Engineer: The surface in question is a patch of helices, strands and loops, rich in nonpolar side chains, on a DUF1835 domain-containing protein from Levilactobacillus. The binder is a 65-residue minibinder.

Target: MDITFNTAFAEQLQAAGHAVLALPLALQVGNLERLTDPQDAFWTWQGGESAGQGFQRSQDRVRQLKKVIATGDTLTVWVSATADDQLGYWWLCVLLGAAPNRLTQVTVPLMGPGPTPGTWQTWAHLGEVVLPVERTSRRDIALTERTAAGVAWSGMVRAASALRVLLNGNLVAVPVTFYDNLLHAQQRPSRSAQQIAEATWLSLPSGPPIWWYEWRLAMLR

Starting design: MLVLEIDGEEVEVLPQGNFARLSFRYEGHLVKGIILIDPDYDDDQIYEAVKRYVREFREEAEAYR

Backbone model:
Amino acid sequence: MDITFNTAFAEQLQAAGHAVLALPLALQVGNLERLTDPQDAFWTWQGGESAGQGFQRSQDRVRQLKKVIATGDTLTVWVSATADDQLGYWWLCVLLGAAPNRLTQVTVPLMGPGPTPGTWQTWAHLGEVVLPVERTSRRDIALTERTAAGVAWSGMVRAASALRVLLNGNLVAVPVTFYDNLLHAQQRPSRSAQQIAEATWLSLPSGPPIWWYEWRLAMLR
Amino acid sequence: MLVLEIDGEEVEVLPQGNFARLSFRYEGHLVKGIILIDPDYDDDQIYEAVKRYVREFREEAEAYR
């Protein structure tokens, strides 16, 4: 069973004939302690739906994962160098616990050919990746590494931060102001808050969703 | 502006608070990117972050050949 943390990428794997379970959450933002509270605003942030619907959808995905774990099947987790994917991987390791399933990891690239022939660019987000699936490397994840990922998850939850980012391969809890300089760099007299948020979102291979940037810009006013 | 040498290639780097803009050449083509950094990074920490990015780019580019 293949595991992803991005819905659009999951669709690409399914189109290529993979059995895929997607666990899409914006884990980079919001208080992770609130994942278990069905009434918390964390769930509203996850898709603009009511908190109860977001929570229920997440619980349905976790129930599906537990059924797959119970079969004893190998899990293959597809992870990019993004905060959401790395956090999703840590969370998956907690959900696995000591289960005997083999866990393998595939690294998903964030870069590829640009729109002009002979150019290269960082893609705006993981969902735009056209993956050469047969050329990706696989790595077995030992139980000691799974345990360490679970401890790292618990540490990030206890930090109770509103934002975390991937800095040079390391997940770090950061102040909510972390993206403010990049948001200011996108400001123009003719741009709305939505346009600034979209430009910021497009300028990075990954990051908070556009609605988070809009929220942050409103708080800076 | 920093000009770094990564595996024999020049990489131009402009640190701007929590991010840095970079550009370098790969097989004769210009590559531009943005990386996240800590504003307190010294030049050696910026060098290591840029080196990681450039090497990861090159490994990923092999998959599209």
């Amino acid at each position: 069973m293949d595991i992803t943390f991005n819905t659009a990428f999951a669709e690409q794997l399914q189109a290529a004939g993979h059995a895929v379970l997607a666990l899409p959450l914006a884990l980079q933002v919001g208080n992770l302690e609130r994942l278990t509270d069905p009434q918390d605003a964390f769930w509203t942030w996850q898709g603009g739906e009511s908190a109860g619907q977001g929570f229920q959808r997440s619980q349905d995905r976790v129930r599906q994962l537990k059924k797959v774990i119970a079969t004893g099947d190998t899990l293959t987790v597809w992870v990019s160098a993004t905060a959401d994917d790395q956090l999703g991987y840590w969370w998956l390791c907690v959900l696995l616990g000591a289960a005997p399933n083999r866990l393998t990891q595939v690294t998903v690239p964030l870069m590829g050919p640009g729109p002009t022939p002979g150019t290269w660019q960082t893609w705006a987000h993981l969902g735009e990746v056209v993956l050469p699936v047969e050329r990706t490397s696989r790595r077995d994840i030992a139980l000691t590494e799974r345990t360490a990922a679970g401890v790292a998850w618990s540490g990030m939850v206890r930090a109770a931060s509103a934002l975390r980012v991937l800095l040079n391969g390391n997940l770090v809890a950061v102040p909510v102001t972390f993206y403010d300089n990049l948001l200011h760099a996108q400001q123009r007299p003719s741009r709305s808050a939505q346009q600034i948020a979209e430009a910021t979102w497009l300028s990075l291979p990954s990051g908070p969703p556009i609605w988070w940037y809009e929220w942050r810009l409103a708080m800076l006013r | 502006m920093l000009v770094l040498e990564i595996d024999g290639e020049e990489v131009e780097v402009l640190p701007q608070g929590n991010f840095a803009r970079l550009s370098f050449r790969y097989e004769g083509h210009l590559v531009k990117g943005i990386i996240l950094i800590d504003p307190d990074y010294d030049d050696d920490q910026i060098y290591e972050a840029v080196k990681r990015y450039v090497r990861e780019f090159r490994e990923e580019a092999e998959a599209y050949r």

Analyst: The structures and outcomes here all come from computation, with no binding measured. The starting design has no reliably predicted position on the target. Each step is compared with the incumbent, the best design so far.

Engineer: Do the binder mutations p.Ala63His and p.Arg65Asp make a stronger binder?

Analyst: No, it is predicted to bind about as well. With or without these changes to the helix end and tail, the binder finds no dependable placement, so there are no contacts to compare. The starting design stays.

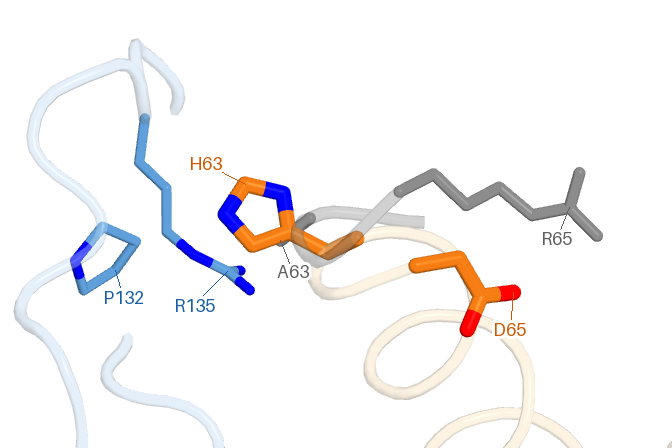
Mutations p.Ala63His and p.Arg65Asp near target Pro132 and Arg135, with old side chains gray, new ones orange and target residues blue. The close-ups each come from a single predicted structure, whose polar contacts are dashed; the discussion ignores those that don't recur across predictions.

Engineer: Would you keep p.Glu60Asp, in the helix, or drop it?

Analyst: Keep it; predicted binding improves greatly. The binder now settles into place, with Asp60 against target Pro109 and Met111 and hydrogen bonded to the backbone of Leu110 and Met111. The charge is the same, so the shorter side chain probably presents its carboxylate at a better distance for those bonds. This is the new incumbent.

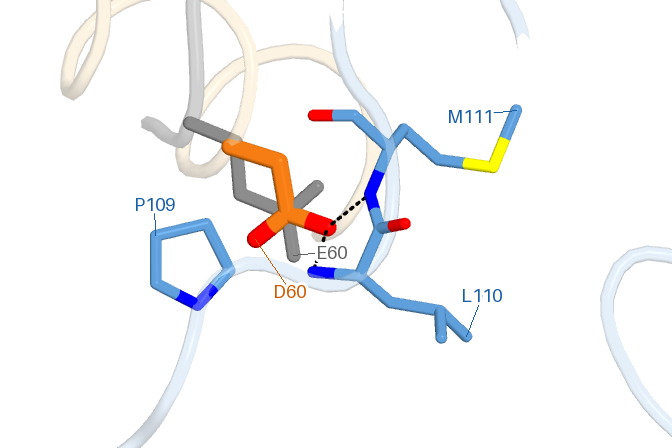
Mutation p.Glu60Asp with target Pro109, Leu110 and Met111.

Engineer: Is p.Phe19Glu, on the third strand, a gain or a loss?

Analyst: A large predicted loss. Phe19 rests on target Asn181 and Leu182, while glutamate reaches only Leu182. Binder Tyr64 picks up target Trp120, but binder Ile34 and Leu36 lose target Leu204 and Val165, and Asp60 loses its bond to target Leu110. A carboxylate seems a poor substitute for a ring beside that leucine.

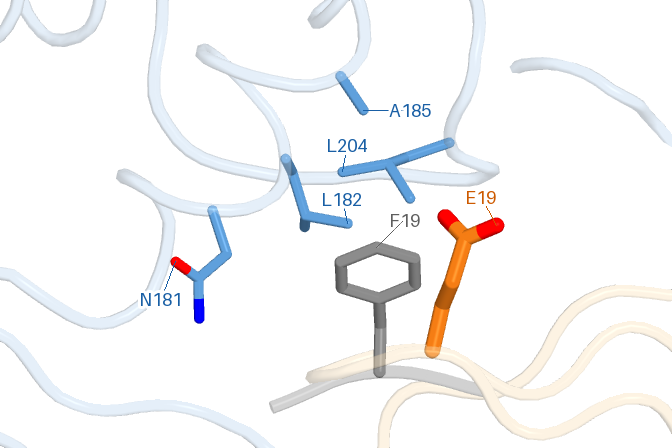
Mutation p.Phe19Glu with target Asn181, Leu182, Ala185 and Leu204.

Engineer: Is p.Asp60Lys worth synthesizing for tighter binding?

Analyst: No, it is predicted to bind far worse, and its placement becomes uncertain. Lysine is long and positive, and cannot accept hydrogen bonds from the target backbone as aspartate can, which plausibly removes an anchor.

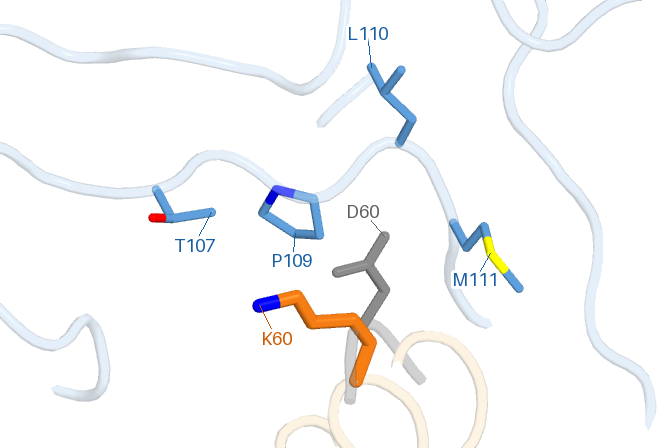
Mutation p.Asp60Lys with target Pro109, Leu110 and Met111.

Engineer: Does p.Phe19Met outperform the incumbent?

Analyst: No, it underperforms badly in the prediction. Methionine holds target Leu182 but loses Asn181. The distant contacts lost with glutamate go again, despite a new bond from binder His29 to the backbone of target Gly118. Being nonpolar is apparently not enough here; the flat ring seems to matter.

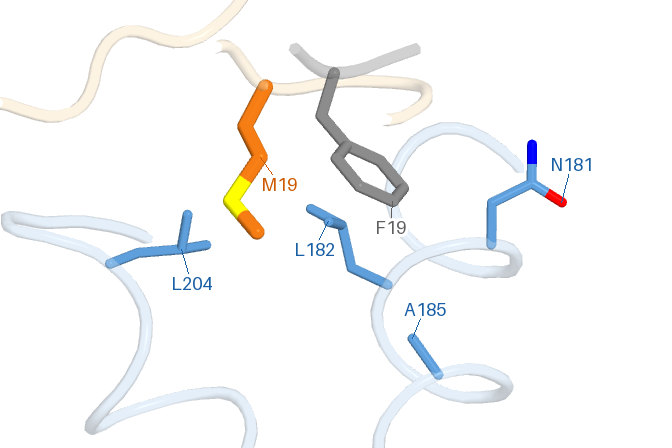
Mutation p.Phe19Met with target Asn181, Leu182, Ala185 and Leu204.

Engineer: Does p.Phe57Pro give a stronger binder?

Analyst: No, a weaker one is predicted. Proline still touches target Met111 and Trp120, as phenylalanine does, but nearby Asp60 loses its bonds to the target backbone. Proline lacks the amide hydrogen a helix needs, so it may distort the stretch that positions Asp60.

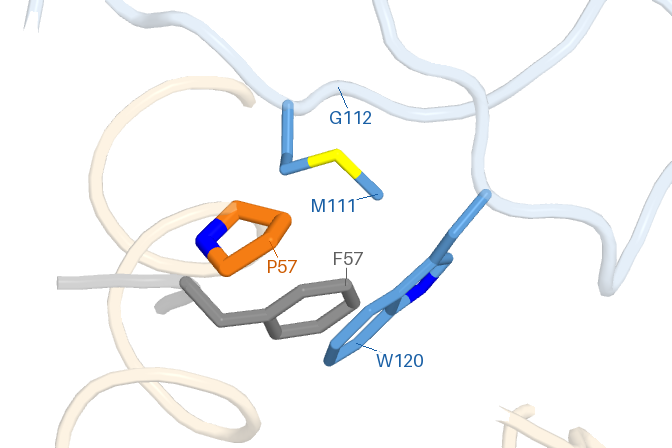
Mutation p.Phe57Pro with target Met111, Gly112 and Trp120.

Engineer: Keep or drop p.Arg52Glu?

Analyst: Drop it; predicted binding suffers heavily. From the binder helix, Arg52 lies along the target loop at Asn168 and Gly169. With glutamate, no clear binding position emerges. Lost reach or reversed charge could be responsible, though the contacts show no salt bridge to break.

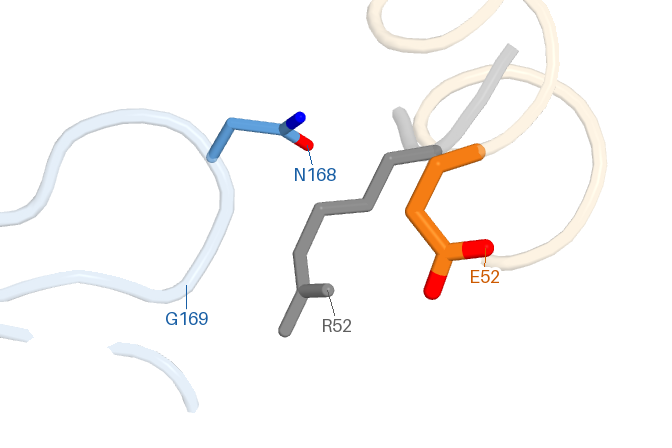
Mutation p.Arg52Glu with target Asn168 and Gly169.

Engineer: Taken together, are p.Phe19Asn, p.Arg52Asp, p.Tyr53Phe and p.Ala63Arg a gain or a loss?

Analyst: Seemingly a large loss, with no trustworthy predicted complex. The ring at 19 and the arginine at 52 both go, and each has already looked sensitive. Tyr53 and Ala63, which touch target Pro205 and Pro109 respectively, change too, so no single mutation can take the blame.

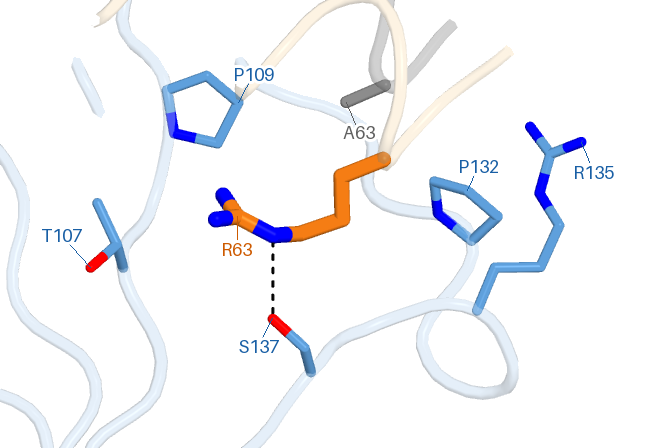
Mutation p.Ala63Arg with target Pro109, Pro132 and Arg135.

Engineer: Is the pair p.Gly17Asn and p.Asp60Leu worth making?

Analyst: No, the model has it binding far worse. Asn17, in a binder loop, touches target Asn181, where glycine has no steady partner. Leu60 still meets target Pro109 and Met111, but its side chain cannot hydrogen bond. Other contacts reshuffle, with binder Phe19 losing target Asn181. I suspect the missing backbone bonds, although the mutations are not separated.

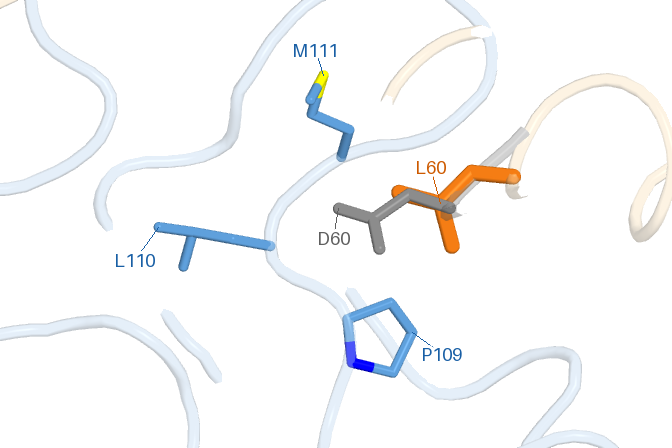
Mutation p.Asp60Leu with target Pro109, Leu110 and Met111.

Engineer: Does p.Asn18Gln beat the incumbent?

Analyst: No, it is predicted to fall far short. Glutamine keeps this loop position's contact with target Phe178 and even adds a hydrogen bond to its backbone. However, binder Phe19 loses target Asn181, and Leu36 loses target Val165 and Tyr179. The longer side chain may gain its bond by displacing the sheet's packing.

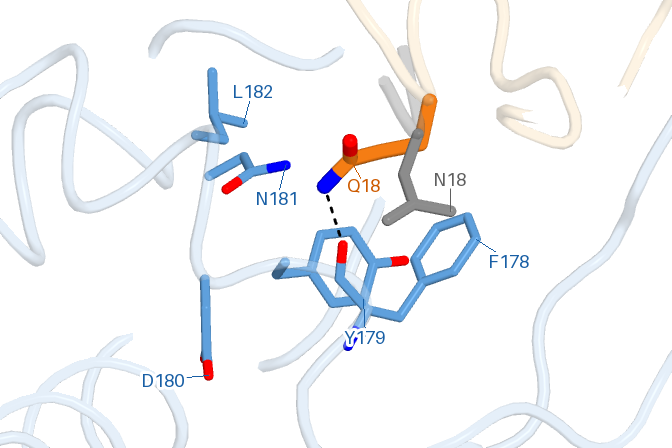
Mutation p.Asn18Gln with target Phe178, Tyr179 and Asn181.

Engineer: Is the variant with p.Ile34Thr and p.Arg52Lys a stronger binder?

Analyst: No, it is predicted to be much weaker. Thr34, on the fourth strand, keeps isoleucine's contact with target Leu204 and bonds to the backbone of Ser203. Lys52 keeps target Asn168 but loses Gly169. Binder Phe19, Leu36 and Ala63 also lose contacts. An added hydrogen bond and a conserved charge do not rescue this pair, and either mutation could be the cause.

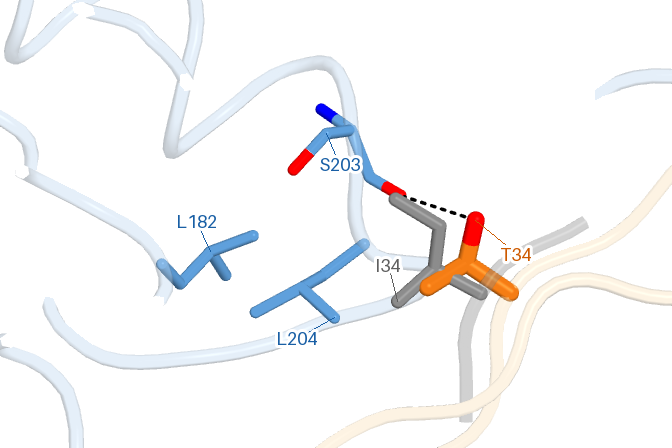
Mutation p.Ile34Thr with target Leu182, Ser203 and Leu204.

Engineer: Would you keep or drop the set p.Asn18Asp, p.Phe19Tyr, p.His29Leu and p.Ala49Arg?

Analyst: Drop it; computed binding falls sharply and the placement is unreliable. The original residues touch target Phe178, Asn181 with Leu182, Gly118, and Asn168, in that order. New charges at 18 and 49, or arginine's bulk, might be disruptive, but the effects cannot be untangled.

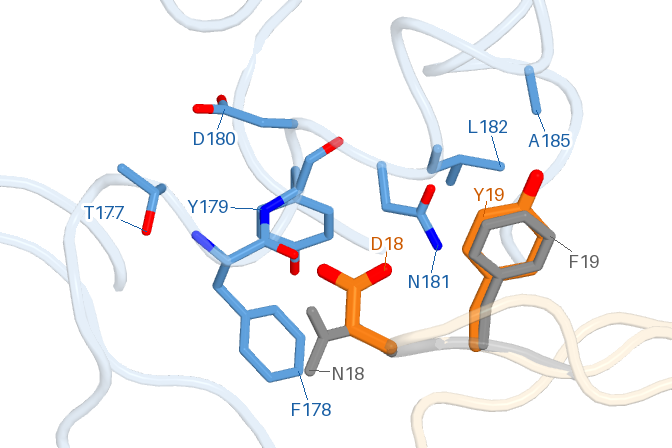
Mutations p.Phe19Tyr and p.Asn18Asp, overlaid on the earlier design's pose, with target Phe178, Asn181 and Leu182.

Engineer: Gain or loss for p.Phe19Tyr with p.Glu56Gln?

Analyst: A predicted gain. Tyr19 preserves the ring against target Asn181 and Leu182. In the helix, Gln56 sheds a negative charge and grazes target Leu110 as well as Ala81, which glutamate already brushes. Binder Asn18 gains a bond to the backbone of target Phe178. Neither mutation earns the credit alone, but tyrosine at 19 can evidently be accommodated. Both join the incumbent.

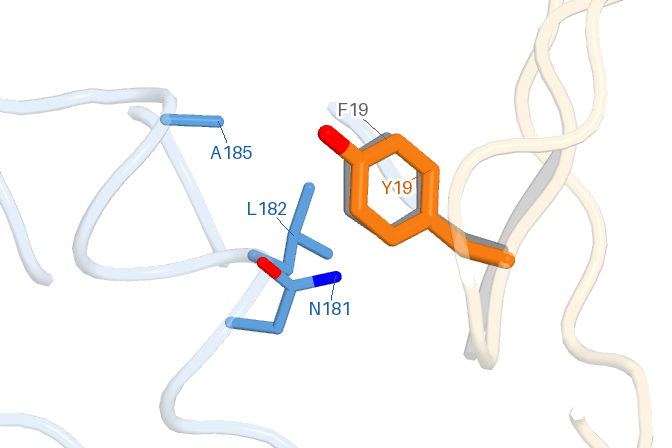
Mutation p.Phe19Tyr with target Asn181, Leu182 and Ala185.

Engineer: Is a variant carrying p.Leu36Ile, p.Asp38Trp, p.Phe57Tyr and p.Asp60Tyr worth synthesizing?

Analyst: No, it is expected to bind far worse, with no settled position. Leu36 normally nestles among target Val165, Phe178, Tyr179 and Leu204, Asp38 skims target Leu167, and Phe57 covers target Met111 and Trp120. Replacing Asp60 with a bulky ring is a likely problem, given the earlier steps, but the others may contribute.

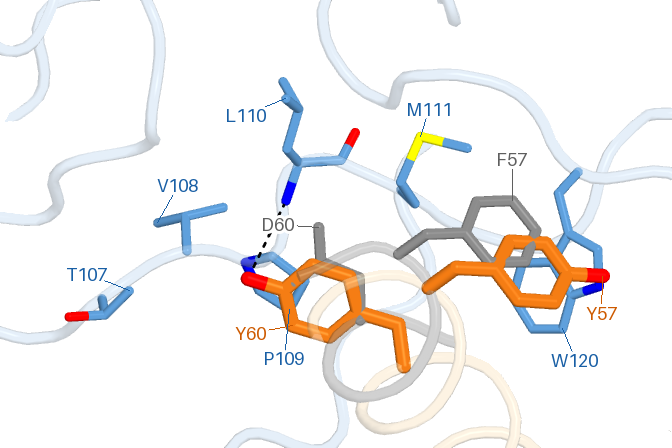
Mutations p.Asp60Tyr and p.Phe57Tyr with target Pro109, Leu110, Met111 and Trp120.

Engineer: Does p.Tyr53Phe on its own outperform the incumbent?

Analyst: No, it is predicted to do far worse. Tyr53 only brushes target Met111 and Pro205, while phenylalanine leans more fully on Met111. Further off, binder Gln16 and Tyr19 lose target Asn181, and Asn18 loses its bond to target Phe178. The local contacts do not explain why a hydroxyl matters so much.

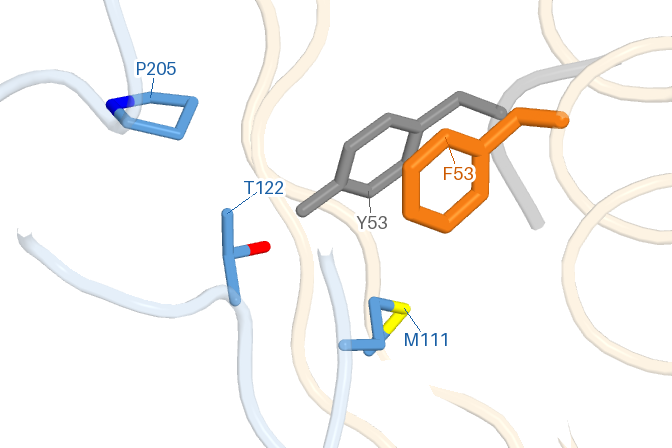
Mutation p.Tyr53Phe with target Met111, Thr122 and Pro205.

Engineer: Do p.Tyr19Ala and p.Ala61Pro strengthen binding?

Analyst: No, predicted binding is much weaker, and the binder has no convincing placement. Alanine removes the ring from target Asn181 and Leu182. Proline replaces a helix residue that touches target Trp120, right beside Asp60. Either change could plausibly do the damage.

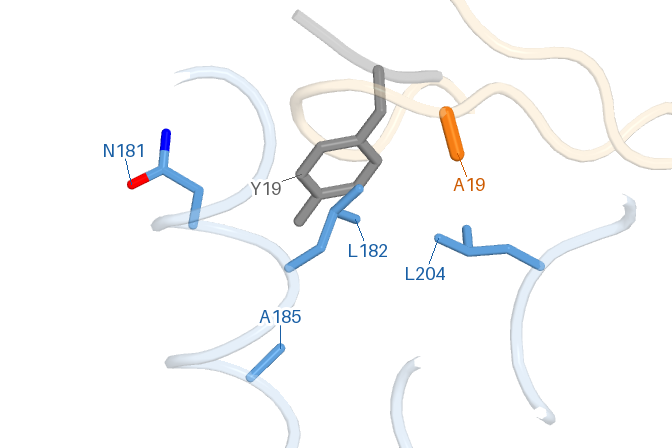
Mutation p.Tyr19Ala with target Asn181, Leu182, Ala185 and Leu204.

Engineer: Keep or drop p.Tyr41Trp, p.Ala63Phe, p.Tyr64Trp and p.Arg65Lys together?

Analyst: Keep them; predicted binding improves. In a binder loop, Trp41 turns tyrosine's glancing touch on target Leu167 and Asn168 into firm contact. Phe63 extends beyond alanine's partner, target Pro109, to Leu131, Pro132, Arg135 and Thr136, and its backbone bonds to Arg135.

Trp64 gives up tyrosine's packing against target Pro109 and Met111, but bonds to the Met111 backbone and adds Leu126 and Val130. Lys65 retains the tail's backbone bond to target Arg135. The larger rings probably bury more nonpolar surface, though no mutation is isolated. This becomes the incumbent.

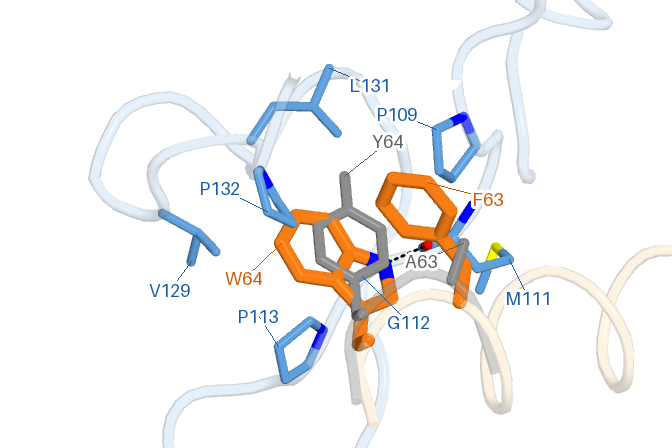
Mutations p.Tyr64Trp and p.Ala63Phe with target Pro109, Met111, Pro113, Val129, Leu131 and Pro132.

Engineer: Which design is best overall?

Analyst: That one. It carries p.Phe19Tyr, p.Tyr41Trp, p.Glu56Gln, p.Glu60Asp, p.Ala63Phe, p.Tyr64Trp and p.Arg65Lys. It is predicted to bind far better than the start, with a confidently modelled interface.

Final design: MLVLEIDGEEVEVLPQGNYARLSFRYEGHLVKGIILIDPDWDDDQIYEAVKRYVRQFREDAEFWK

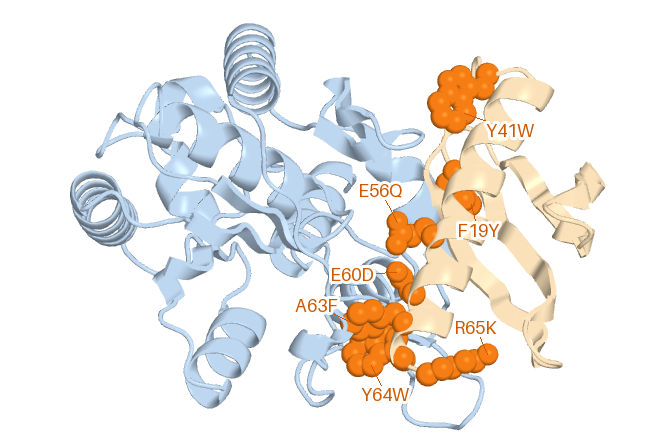
The whole final complex, with the target pale blue, the binder pale orange and side chains that differ from the start as orange spheres.

Engineer: So what does this target want from a binder?

Analyst: The predictions favor a short hydrogen bond acceptor, aspartate, at binder position 60, facing the backbone of target Leu110 and Met111. They favor an aromatic ring at 19 against target Asn181 and Leu182, with asparagine at 18 beside target Phe178. As a group, large aromatics suit 41, by target Leu167, and 63 and 64, over the target's proline-rich loops.

The best design also retains nonpolar Ile34 and Leu36 against the target's Leu204, Val165 and Tyr179, Phe57 against target Trp120, Arg52 along target Asn168 and Gly169, and Tyr53 with its hydroxyl.

The predictions argue against proline in the helix, an acid at 52, and losing either the ring at 19 or the aspartate at 60. They also disfavor gaining a local hydrogen bond at the cost of packing elsewhere.